# Designing a minibinder for Curtobacterium EspG

The target is the ESX secretion-associated protein EspG from Curtobacterium.

Target sequence: MWDARGEEPAALAERIAVQVAAYDELLGAGGRWALVEEDDRVVSTDPSSLTPILSAHAFRDAEGLEFPLRGYVLGLAREGSAGFISIRFRVGSAKIVRRMPANGVQITIAGPLREANRLSIDADLAEGVLRGLARAWNPDSAAVSDDAGAIASEGRGKFAPVIGQRTWVSDRLGTVETSTSGVRVERADGGSYLTADDALDSETAVREVWATLEANEVTEIIRAA

Starting binder sequence: FEEHYRGVAAVERALKEGDISRARKLSAKLLNAMFDALEQTFAEGDDGELSDEEVEEFKRELKKVIEALIEVLKKFGITSFVANLRFLANL

A model of the two together, with the target as the first chain:
């Protein structure tokens, strides 16, 4: 989640390659990355293979016309022995969108098929997904949340930092120096990682993370306009 | 919107058959398609091709599809996509 920041397909491909390589470490054996729209189409994730795929997936309007200034849209998913990750990229947009940040990466995390009904995600998997995202994209903010955390996050506006039980905010938004007792802060990767105590319920966790951000005046992403 | 409801039905069929892997792939495909549709609608609103009211009407109808998918997923104990679906519903 960041606003207008135009990037070319080759640069985007390098960022995607870094991110998915980190996620390969998390997912374990089995499976390969495939296009979400064409779930039988396995793709190589090196930058040279991803570049032409991205070039073919410029943002399309309802008529199917391509607008590269509005960025590129791509879905990748992989199943592994340790879990499942699906990623939707909307990235490389140089053009402002009035109703939302112009760029973003949405990630769904699920446990391995043997534990498909498990309600919580492994802490190491959640942490690894967040760190991989922050390192690859250097967004203004990123978060890992569950259903209850997403509900508790509502109403703070589309241009507020995204928050969850695990939250990262870029130094561009400000530095997180102090925290509430329920939130641990780690300075890394050009920002601050905020981790709510896992003993807190989701609503309390999100409330504590937001209170920490407010106390440090880290409450809005950077708008291009 | 009929296409999106067919997507919800396909997810439910996969879950009834116990095919969790297929249900996850279908859910990801549907989630991404709904993001695409909303972002296209926002672009049309920004370009003046749709009024603000037309954009809000689209959002209300899309929210119904999102809530249908959330209901199906929760019925079968699947929570993984629900946070992103709620994020989408509140854009």
């Amino acid at each position: 989640m960041w606003d207008a920041r135009g990037e070319e397909p080759a640069a985007l491909a390098e960022r995607i390659a870094v991110q998915v390589a980190a996620y390969d470490e998390l997912l374990g054996a089995g499976g390969r990355w495939a296009l979400v729209e064409e779930d039988d189409r396995v793709v190589s994730t090196d930058p040279s293979s991803l570049t032409p795929i991205l070039s073919a997936h410029a943002f399309r309007d309802a008529e199917g016309l391509e607008f590269p200034l509005r960025g590129y849209v791509l879905g990748l998913a992989r199943e592994g022995s340790a879990g499942f990750i699906s990623i939707r990229f909307r990235v490389g947009s140089a053009k402002i969108v009035r109703r939302m940040p112009a760029n973003g990466v949405q990630i769904t995390i699920a446990g391995p098929l043997r534990e498909a009904n498990r309600l919580s995600i492994d802490a190491d998997l959640a942490e690894g997904v967040l760190r991989g995202l922050a390192r690859a994209w250097n967004p203004d903010s990123a978060a890992v949340s569950d259903d209850a955390g997403a509900i508790a996050s509502e109403g703070r506006g589309k241009f507020a930092p995204v928050i969850g039980q695990r939250t990262w905010v870029s130094d561009r938004l400000g530095t997180v120096e102090t925290s509430t007792s329920g939130v641990r802060v780690e300075r890394a990767d050009g920002g601050s990682y905020l981790t709510a105590d896992d003993a807190l319920d989701s609503e309390t966790a999100v409330r504590e993370v937001w209170a920490t951000l407010e106390a440090n005046e880290v409450t809005e992403i950077i708008r291009a306009a | 919107f009929e296409e999106h409801y067919r997507g919800v039905a396909a997810v439910e069929r996969a879950l009834k058959e116990g095919d969790i892997s297929r249900a996850r792939k279908l859910s990801a495909k549907l989630l991404n398609a709904m993001f695409d549709a909303l972002e296209q609608t926002f672009a049309e609103g920004d370009d003046g091709e749709l009024s603000d009211e037309e954009v809000e009407e689209f959002k209300r109808e899309l929210k119904k599809v999102i809530e249908a998918l959330i209901e199906v997923l929760k019925k079968f104990g699947i929570t993984s996509f629900v946070a992103n679906l709620r994020f989408l519903a509140n854009l």

Every structure and binding outcome described here is predicted by computation rather than measured.

## Helix 4 and the binder's C-terminus

The first variant carries R86Y, and its predicted binding matches that of the starting design, our incumbent. Arg86, in the binder's helix 4, lies against target Asp147 and Ile151 and forms a salt bridge with the aspartate. Tyrosine touches the same residues but has no charge to pair, and binder Lys74 also loses its bridge to Asp147. Charge pairing here appears dispensable, at least while a large side chain covers the surface.

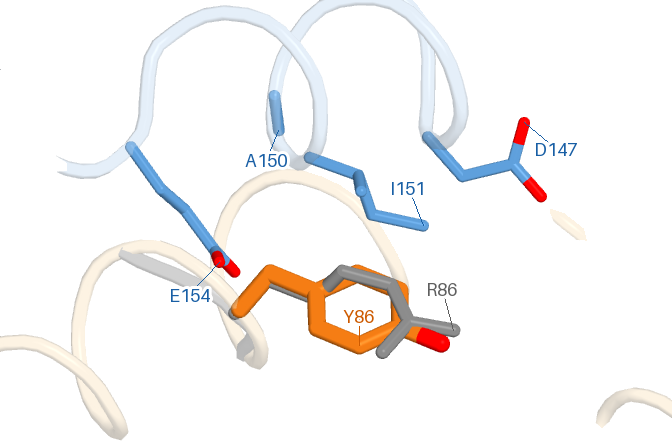
R86Y beside target Asp147, Ala150, Ile151 and Glu154, with the old side chain gray, the new one orange and target residues blue. Each close-up shows one of several predicted models, with close polar atoms joined by dashes; the text counts only contacts that most of the models share.

Carrying N90S, the binder is expected to bind no differently from the incumbent. Asn90, further along helix 4, rests against target Glu154 and hydrogen bonds to it. The shorter serine gives this up and only grazes target Lys158. The hydrogen bond may be worth little because water can satisfy the same groups. Binder Arg86 also gains contact with target Ala150.

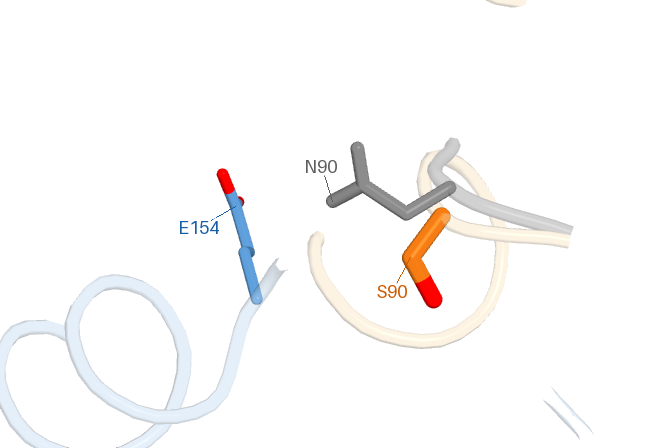
N90S shown with target Glu154.

With L91E, predicted affinity falls. Leu91, the binder's last residue, nestles against target Met100 while its backbone hydrogen bonds to target Lys158. Glutamate keeps the backbone bond but loses the methionine contact, and Arg86 again reaches target Ala150. The likely cost is the exchange of a hydrophobic partner for a carboxylate, which prefers water.

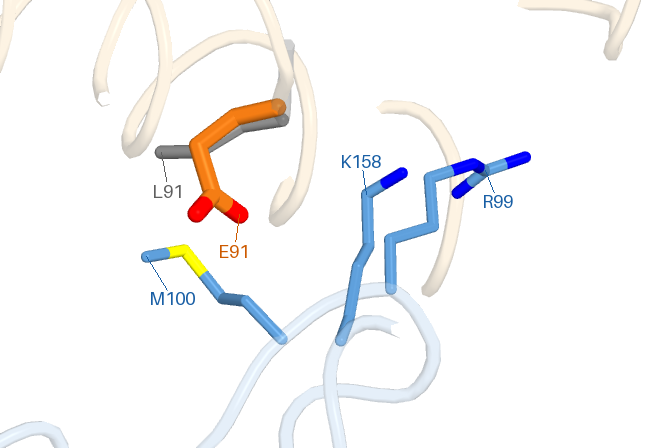
L91E beside target Arg99, Met100 and Lys158.

Against the target, the L91M variant is predicted to perform on par with the incumbent. Methionine preserves both the contact with target Met100 and the backbone bond to Lys158. Read together, the substitutions at position 91 suggest that nonpolar character matters more than exact shape. The contact between binder Arg86 and target Ala150 appears here too, so it does not distinguish the outcomes.

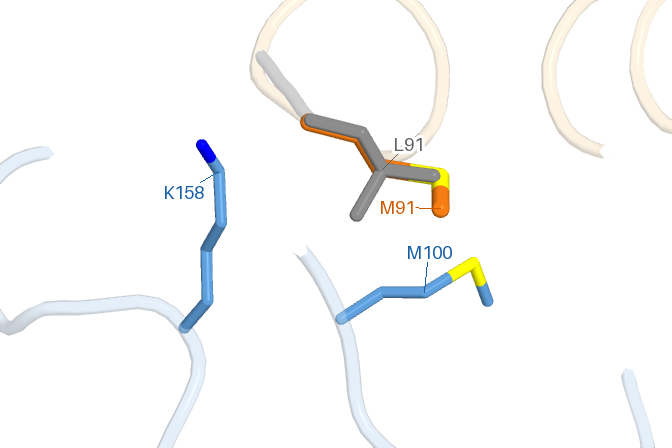
L91M beside target Met100 and Lys158.

## The target's arginine-rich surface

Versus the incumbent, E39R is predicted to bind worse. Glu39, in the binder's helix 2, forms salt bridges with Arg88 and Arg90 on the target's strands. Arginine reaches target Phe59 and Val97 and still touches Arg90, and binder Arg86 once more meets Ala150. However, the bridges are gone, and a positive charge now sits near target Arg70 and Arg90. Turning attraction into repulsion probably outweighs the added packing.

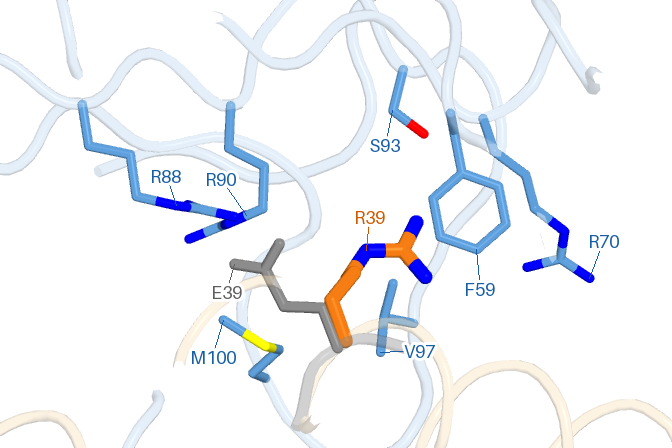
E39R among target Phe59, Arg70, Arg88, Arg90 and Val97.

Next comes D52W, and predicted binding holds. Asp52, in the binder's helix 3, pairs with Arg98 and Arg99 in a target loop, whereas tryptophan merely brushes Arg99. Binder Asp46 also loses its bridges to these arginines. Meanwhile binder Glu56 picks up Arg99, binder Lys59 comes near that same positive charge, and Arg86 touches target Ala150. Long, flexible arginines can change partners, which may soften the loss of any particular pairing.

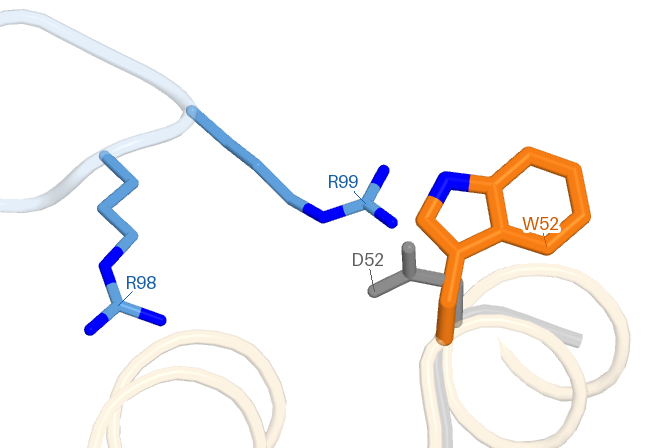
D52W beside target Arg98 and Arg99.

## Helix 4 and the middle of helix 2

Carrying A83P, the binder is predicted to bind more strongly than the incumbent. Ala83, early in helix 4, touches target Asp146, and proline extends that contact to Ser145. Elsewhere, binder Ala28 meets target Val36 and binder Ile78 meets target Ala116, while Arg86 shifts its packing from Asp147 to Ala150.

Proline restricts the backbone and is often comfortable in the first turn of a helix, where its missing amide hydrogen costs little. It may steady this segment while fitting the target more closely. A83P is carried forward, and this variant becomes the incumbent.

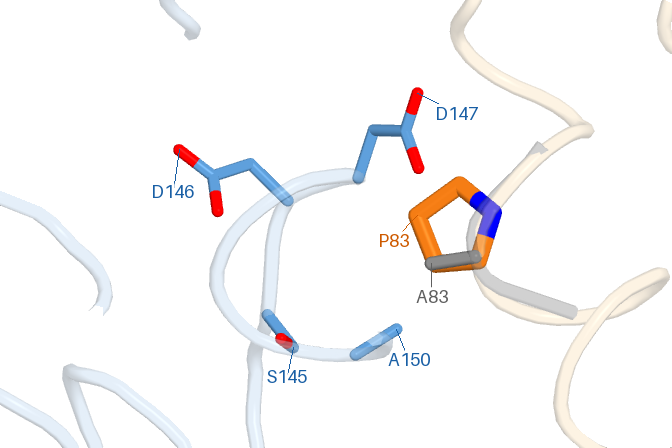
A83P beside target Ser145, Asp146, Asp147 and Ala150.

With L31F, predicted affinity stays level. Leu31, in helix 2, only skims target Thr108. The larger phenylalanine lies against target Arg88 and Gln106, and binder Phe35 gains contact with target Met100. There is apparently room for a ring, but covering these polar side chains brings no clear benefit.

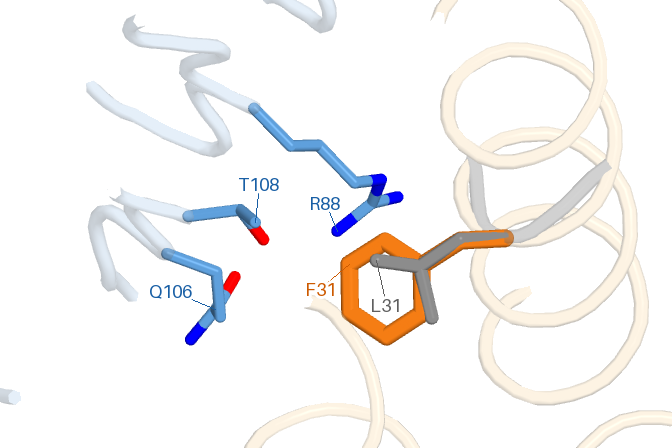
L31F beside target Arg88, Gln106 and Thr108.

Against the target, the F87H variant is expected to do about as well as the incumbent. Phe87, in helix 4, makes only glancing contact with target Met1, Gln106 and Val162, and histidine has no persistent partner on the target. Binder Ala43 gains target Arg70, while Ala28 loses target Val36. With so little contact to begin with, position 87 probably has little to lose from a smaller, more polar ring.

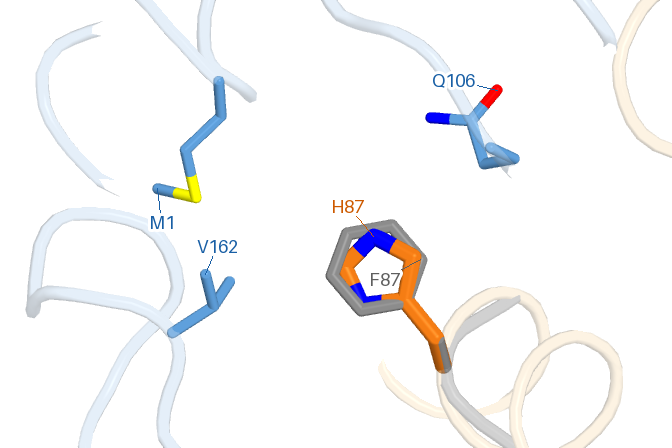
F87H with target Met1, Gln106 and Val162.

## The binder's N-terminus

Versus the incumbent, F1M is predicted to bind far better. Neither phenylalanine nor methionine at the binder's first position makes lasting contact with the target, and no contacts change elsewhere. The interface therefore does not explain this large gain. An effect on the binder's own fold is conceivable, as is a sensitivity of the prediction to the terminal residue. F1M joins A83P in the new incumbent.

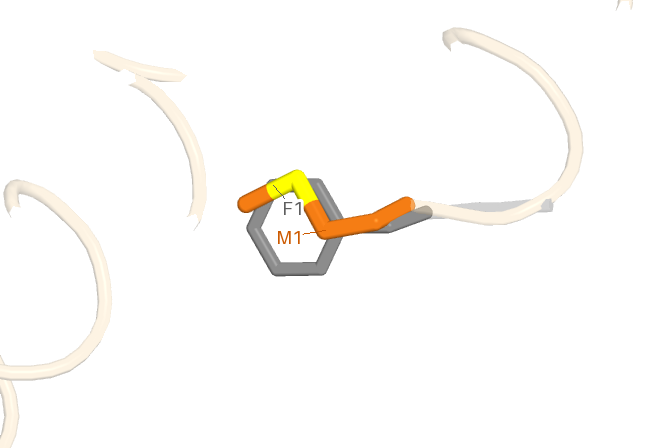
F1M, with no target residue close enough to be drawn.

## Along helix 2

The next substitution is F35T, and predicted binding holds. Binder Phe35 lies across target Arg88 and Gln106, while the smaller threonine reaches only Arg88. Binder Asp36 comes near the like-charged target Glu37, and Ala28 loses target Val36. Although an aromatic ring can interact favorably with arginine, the ring seems unnecessary here.

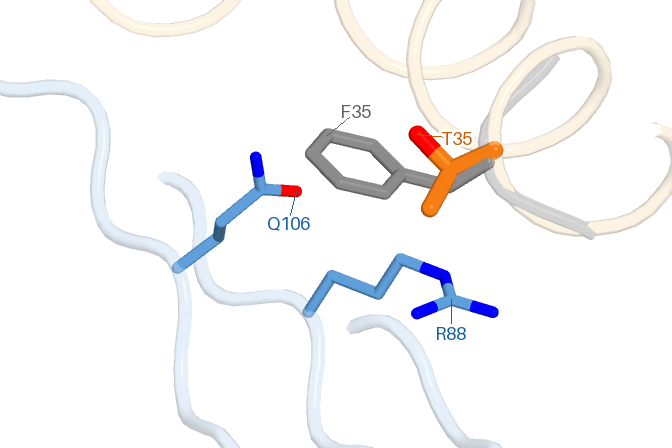
F35T beside target Arg88 and Gln106.

Carrying F35S, the binder is again expected to be the incumbent's equal. Serine, like threonine, keeps target Arg88 and gives up Gln106. Binder Phe42 gains target Val97, while binder Pro83 and Asn84 lose their packing against target Ser145 and Gln106, respectively. That even serine suffices supports the inference that position 35 needs neither bulk nor hydrophobicity.

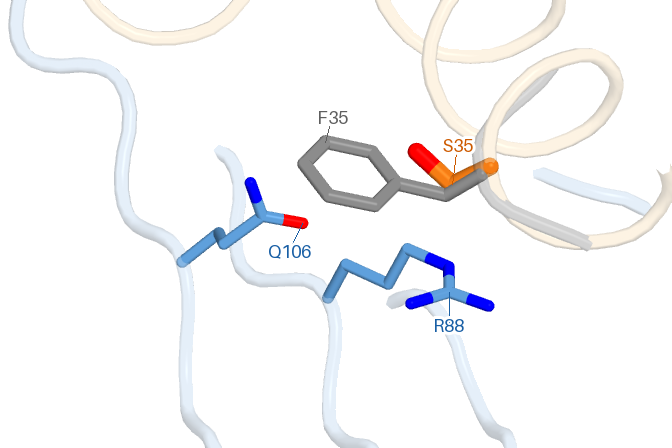
F35S beside target Arg88 and Gln106.

With D46E, predicted affinity is essentially unchanged. Binder Asp46 rests against target Arg98, hydrogen bonds to its backbone and forms a salt bridge with Arg99. The longer glutamate keeps the packing and the hydrogen bond but moves its bridge to Arg98. Binder Glu56 takes up Arg99, while like charges approach between binder Lys59 and target Arg99 and between binder Asp36 and target Glu37. The loop seems to accommodate either length of acid.

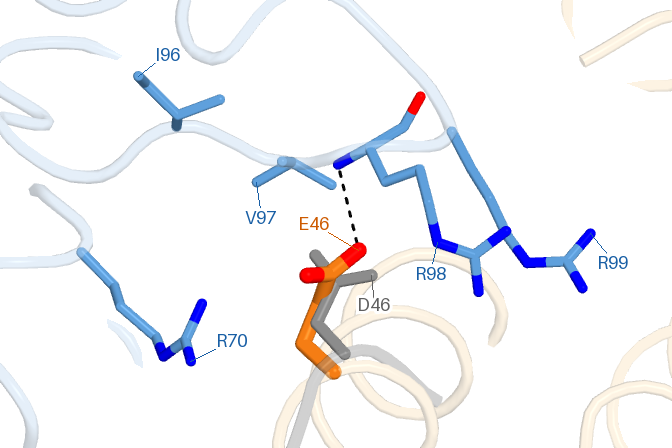
D46E beside target Arg70 and the loop from Ile96 to Arg99.

Against the target, the F42Y variant is predicted to perform much like the incumbent. Binder Phe42 sits against target Arg99 and Met100, and tyrosine does the same. Binder Gln40 gains target Phe59, while Asn84 loses its packing with target Gln106. The shared ring probably does the work, since the added hydroxyl finds no hydrogen bond to the target.

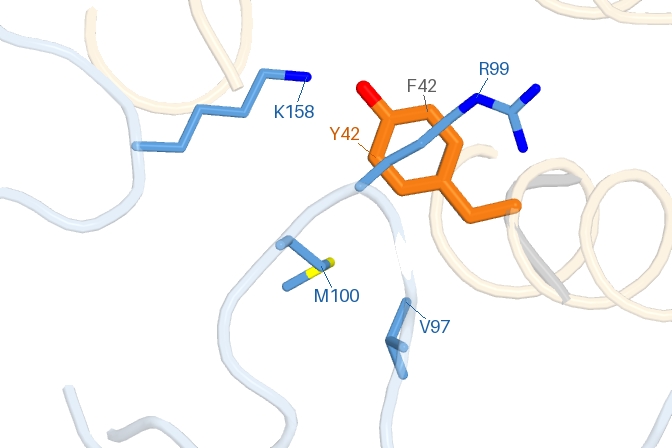
F42Y beside target Val97, Arg99, Met100 and Lys158.

Versus the incumbent, G45Q is predicted to bind equally well. Binder Gly45 is at the fringe of target Arg98 and Arg99, and glutamine engages them no more closely. Arg99 trades binder Asp46 and Asp52 for Glu56, with Lys59 nearby, and binder Ala43 meets target Arg70. As with D52W, the salt bridges around this loop appear to rearrange at little cost.

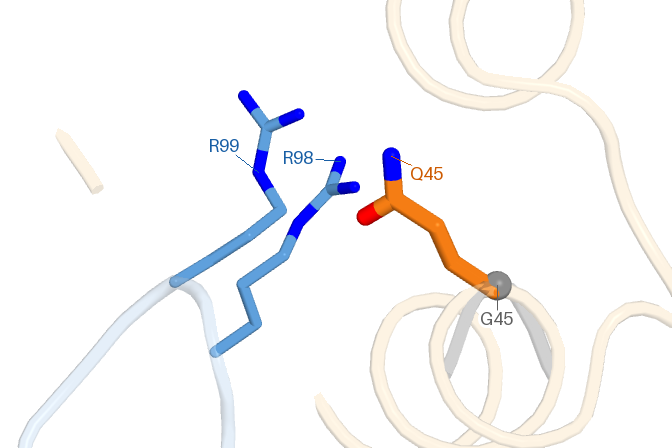
G45Q beside target Arg98 and Arg99.

For S21Y, the prediction is that binding holds. Ser21, near the start of the binder's helix 2, touches target Leu113, and the much larger tyrosine finds no additional partner. Further along, binder Phe42 and Ala43 gain target Val97 and Arg70, respectively. Position 21 probably lies at the rim of the interface, where extra bulk can point toward solvent.

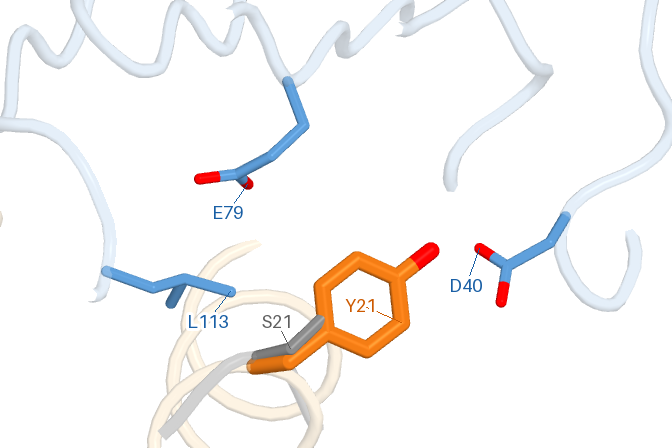
S21Y with target Asp40, Glu79 and Leu113.

Carrying R24Y, the binder is expected to be no stronger or weaker than the incumbent. Binder Arg24 forms a salt bridge with target Glu79, leans on Phe84 and hydrogen bonds to the backbone of Gly111. Tyrosine exchanges the polar interactions for packing against target Ala110 and Leu113, while retaining Phe84.

Binder Lys25 takes over the bridge to Glu79, and Phe42 gains target Val97. Binder Ile20 and Ser21 lose target Leu113, and Ala28 loses Val36. These gains and losses plausibly cancel at a site that offers both polar and nonpolar partners.

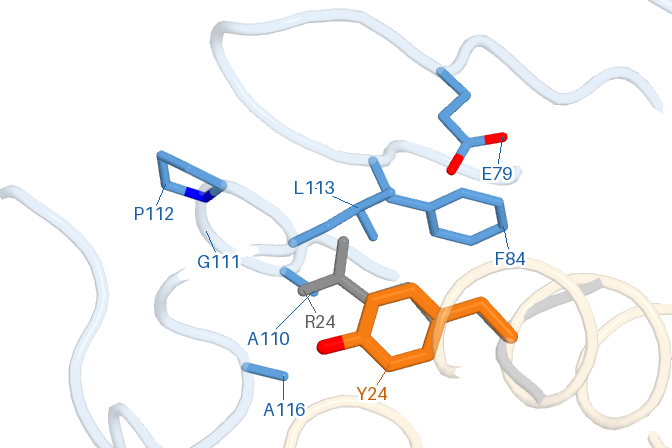
R24Y among target Glu79, Phe84, Ala110, Gly111 and Leu113.

## What EspG wants from a binder

The best design overall is F1M/A83P. It is predicted to bind far better than the starting design, and its interface is modelled with confidence.

Final binder sequence: MEEHYRGVAAVERALKEGDISRARKLSAKLLNAMFDALEQTFAEGDDGELSDEEVEEFKRELKKVIEALIEVLKKFGITSFVPNLRFLANL

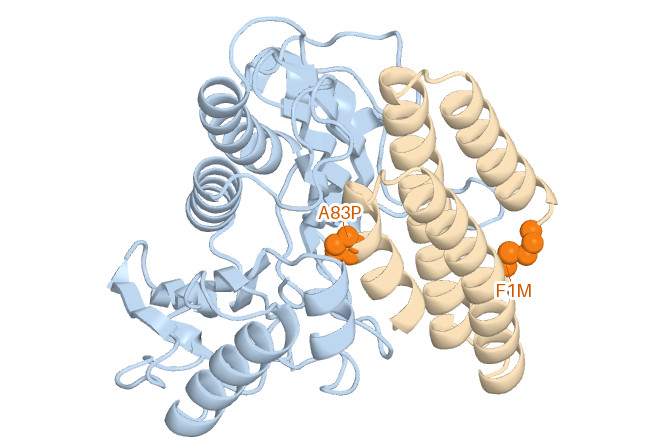
The final complex, with the target pale blue, the binder pale orange and the side chains that differ from the start shown as orange spheres.

The predictions favor an acidic face on helix 2 opposite the target's arginines. Binder Glu39, paired with target Arg88 and Arg90, is the clearest case, and aspartate or glutamate serves at position 46. Around target Met100, they favor a nonpolar residue at binder position 91, either leucine or methionine, and accept either phenylalanine or tyrosine at 42. They also favor proline at 83, against target Ser145 and Asp146, and methionine at position 1, although that preference has no explanation at the interface.

Other contacts persist in the final model but were never tested by substitution. These include binder Asp36 with target Arg88, Asp47 with Arg70, Ile20 with Leu113 and Ala116, Phe81 with Phe84 and Thr108, and the hydrogen bonds from Asn84 to Ile107 and Thr108. Keeping them is prudent, though their individual worth is unknown.

Binder positions 21, 24, 31, 35, 45, 52, 86, 87 and 90 tolerate the single substitutions tried, and neither extra bulk nor an extra contact reliably improves predicted binding. The changes to avoid, according to these predictions, are a positive charge at position 39, amid the target's arginines, and a negative charge at position 91, beside its Met100.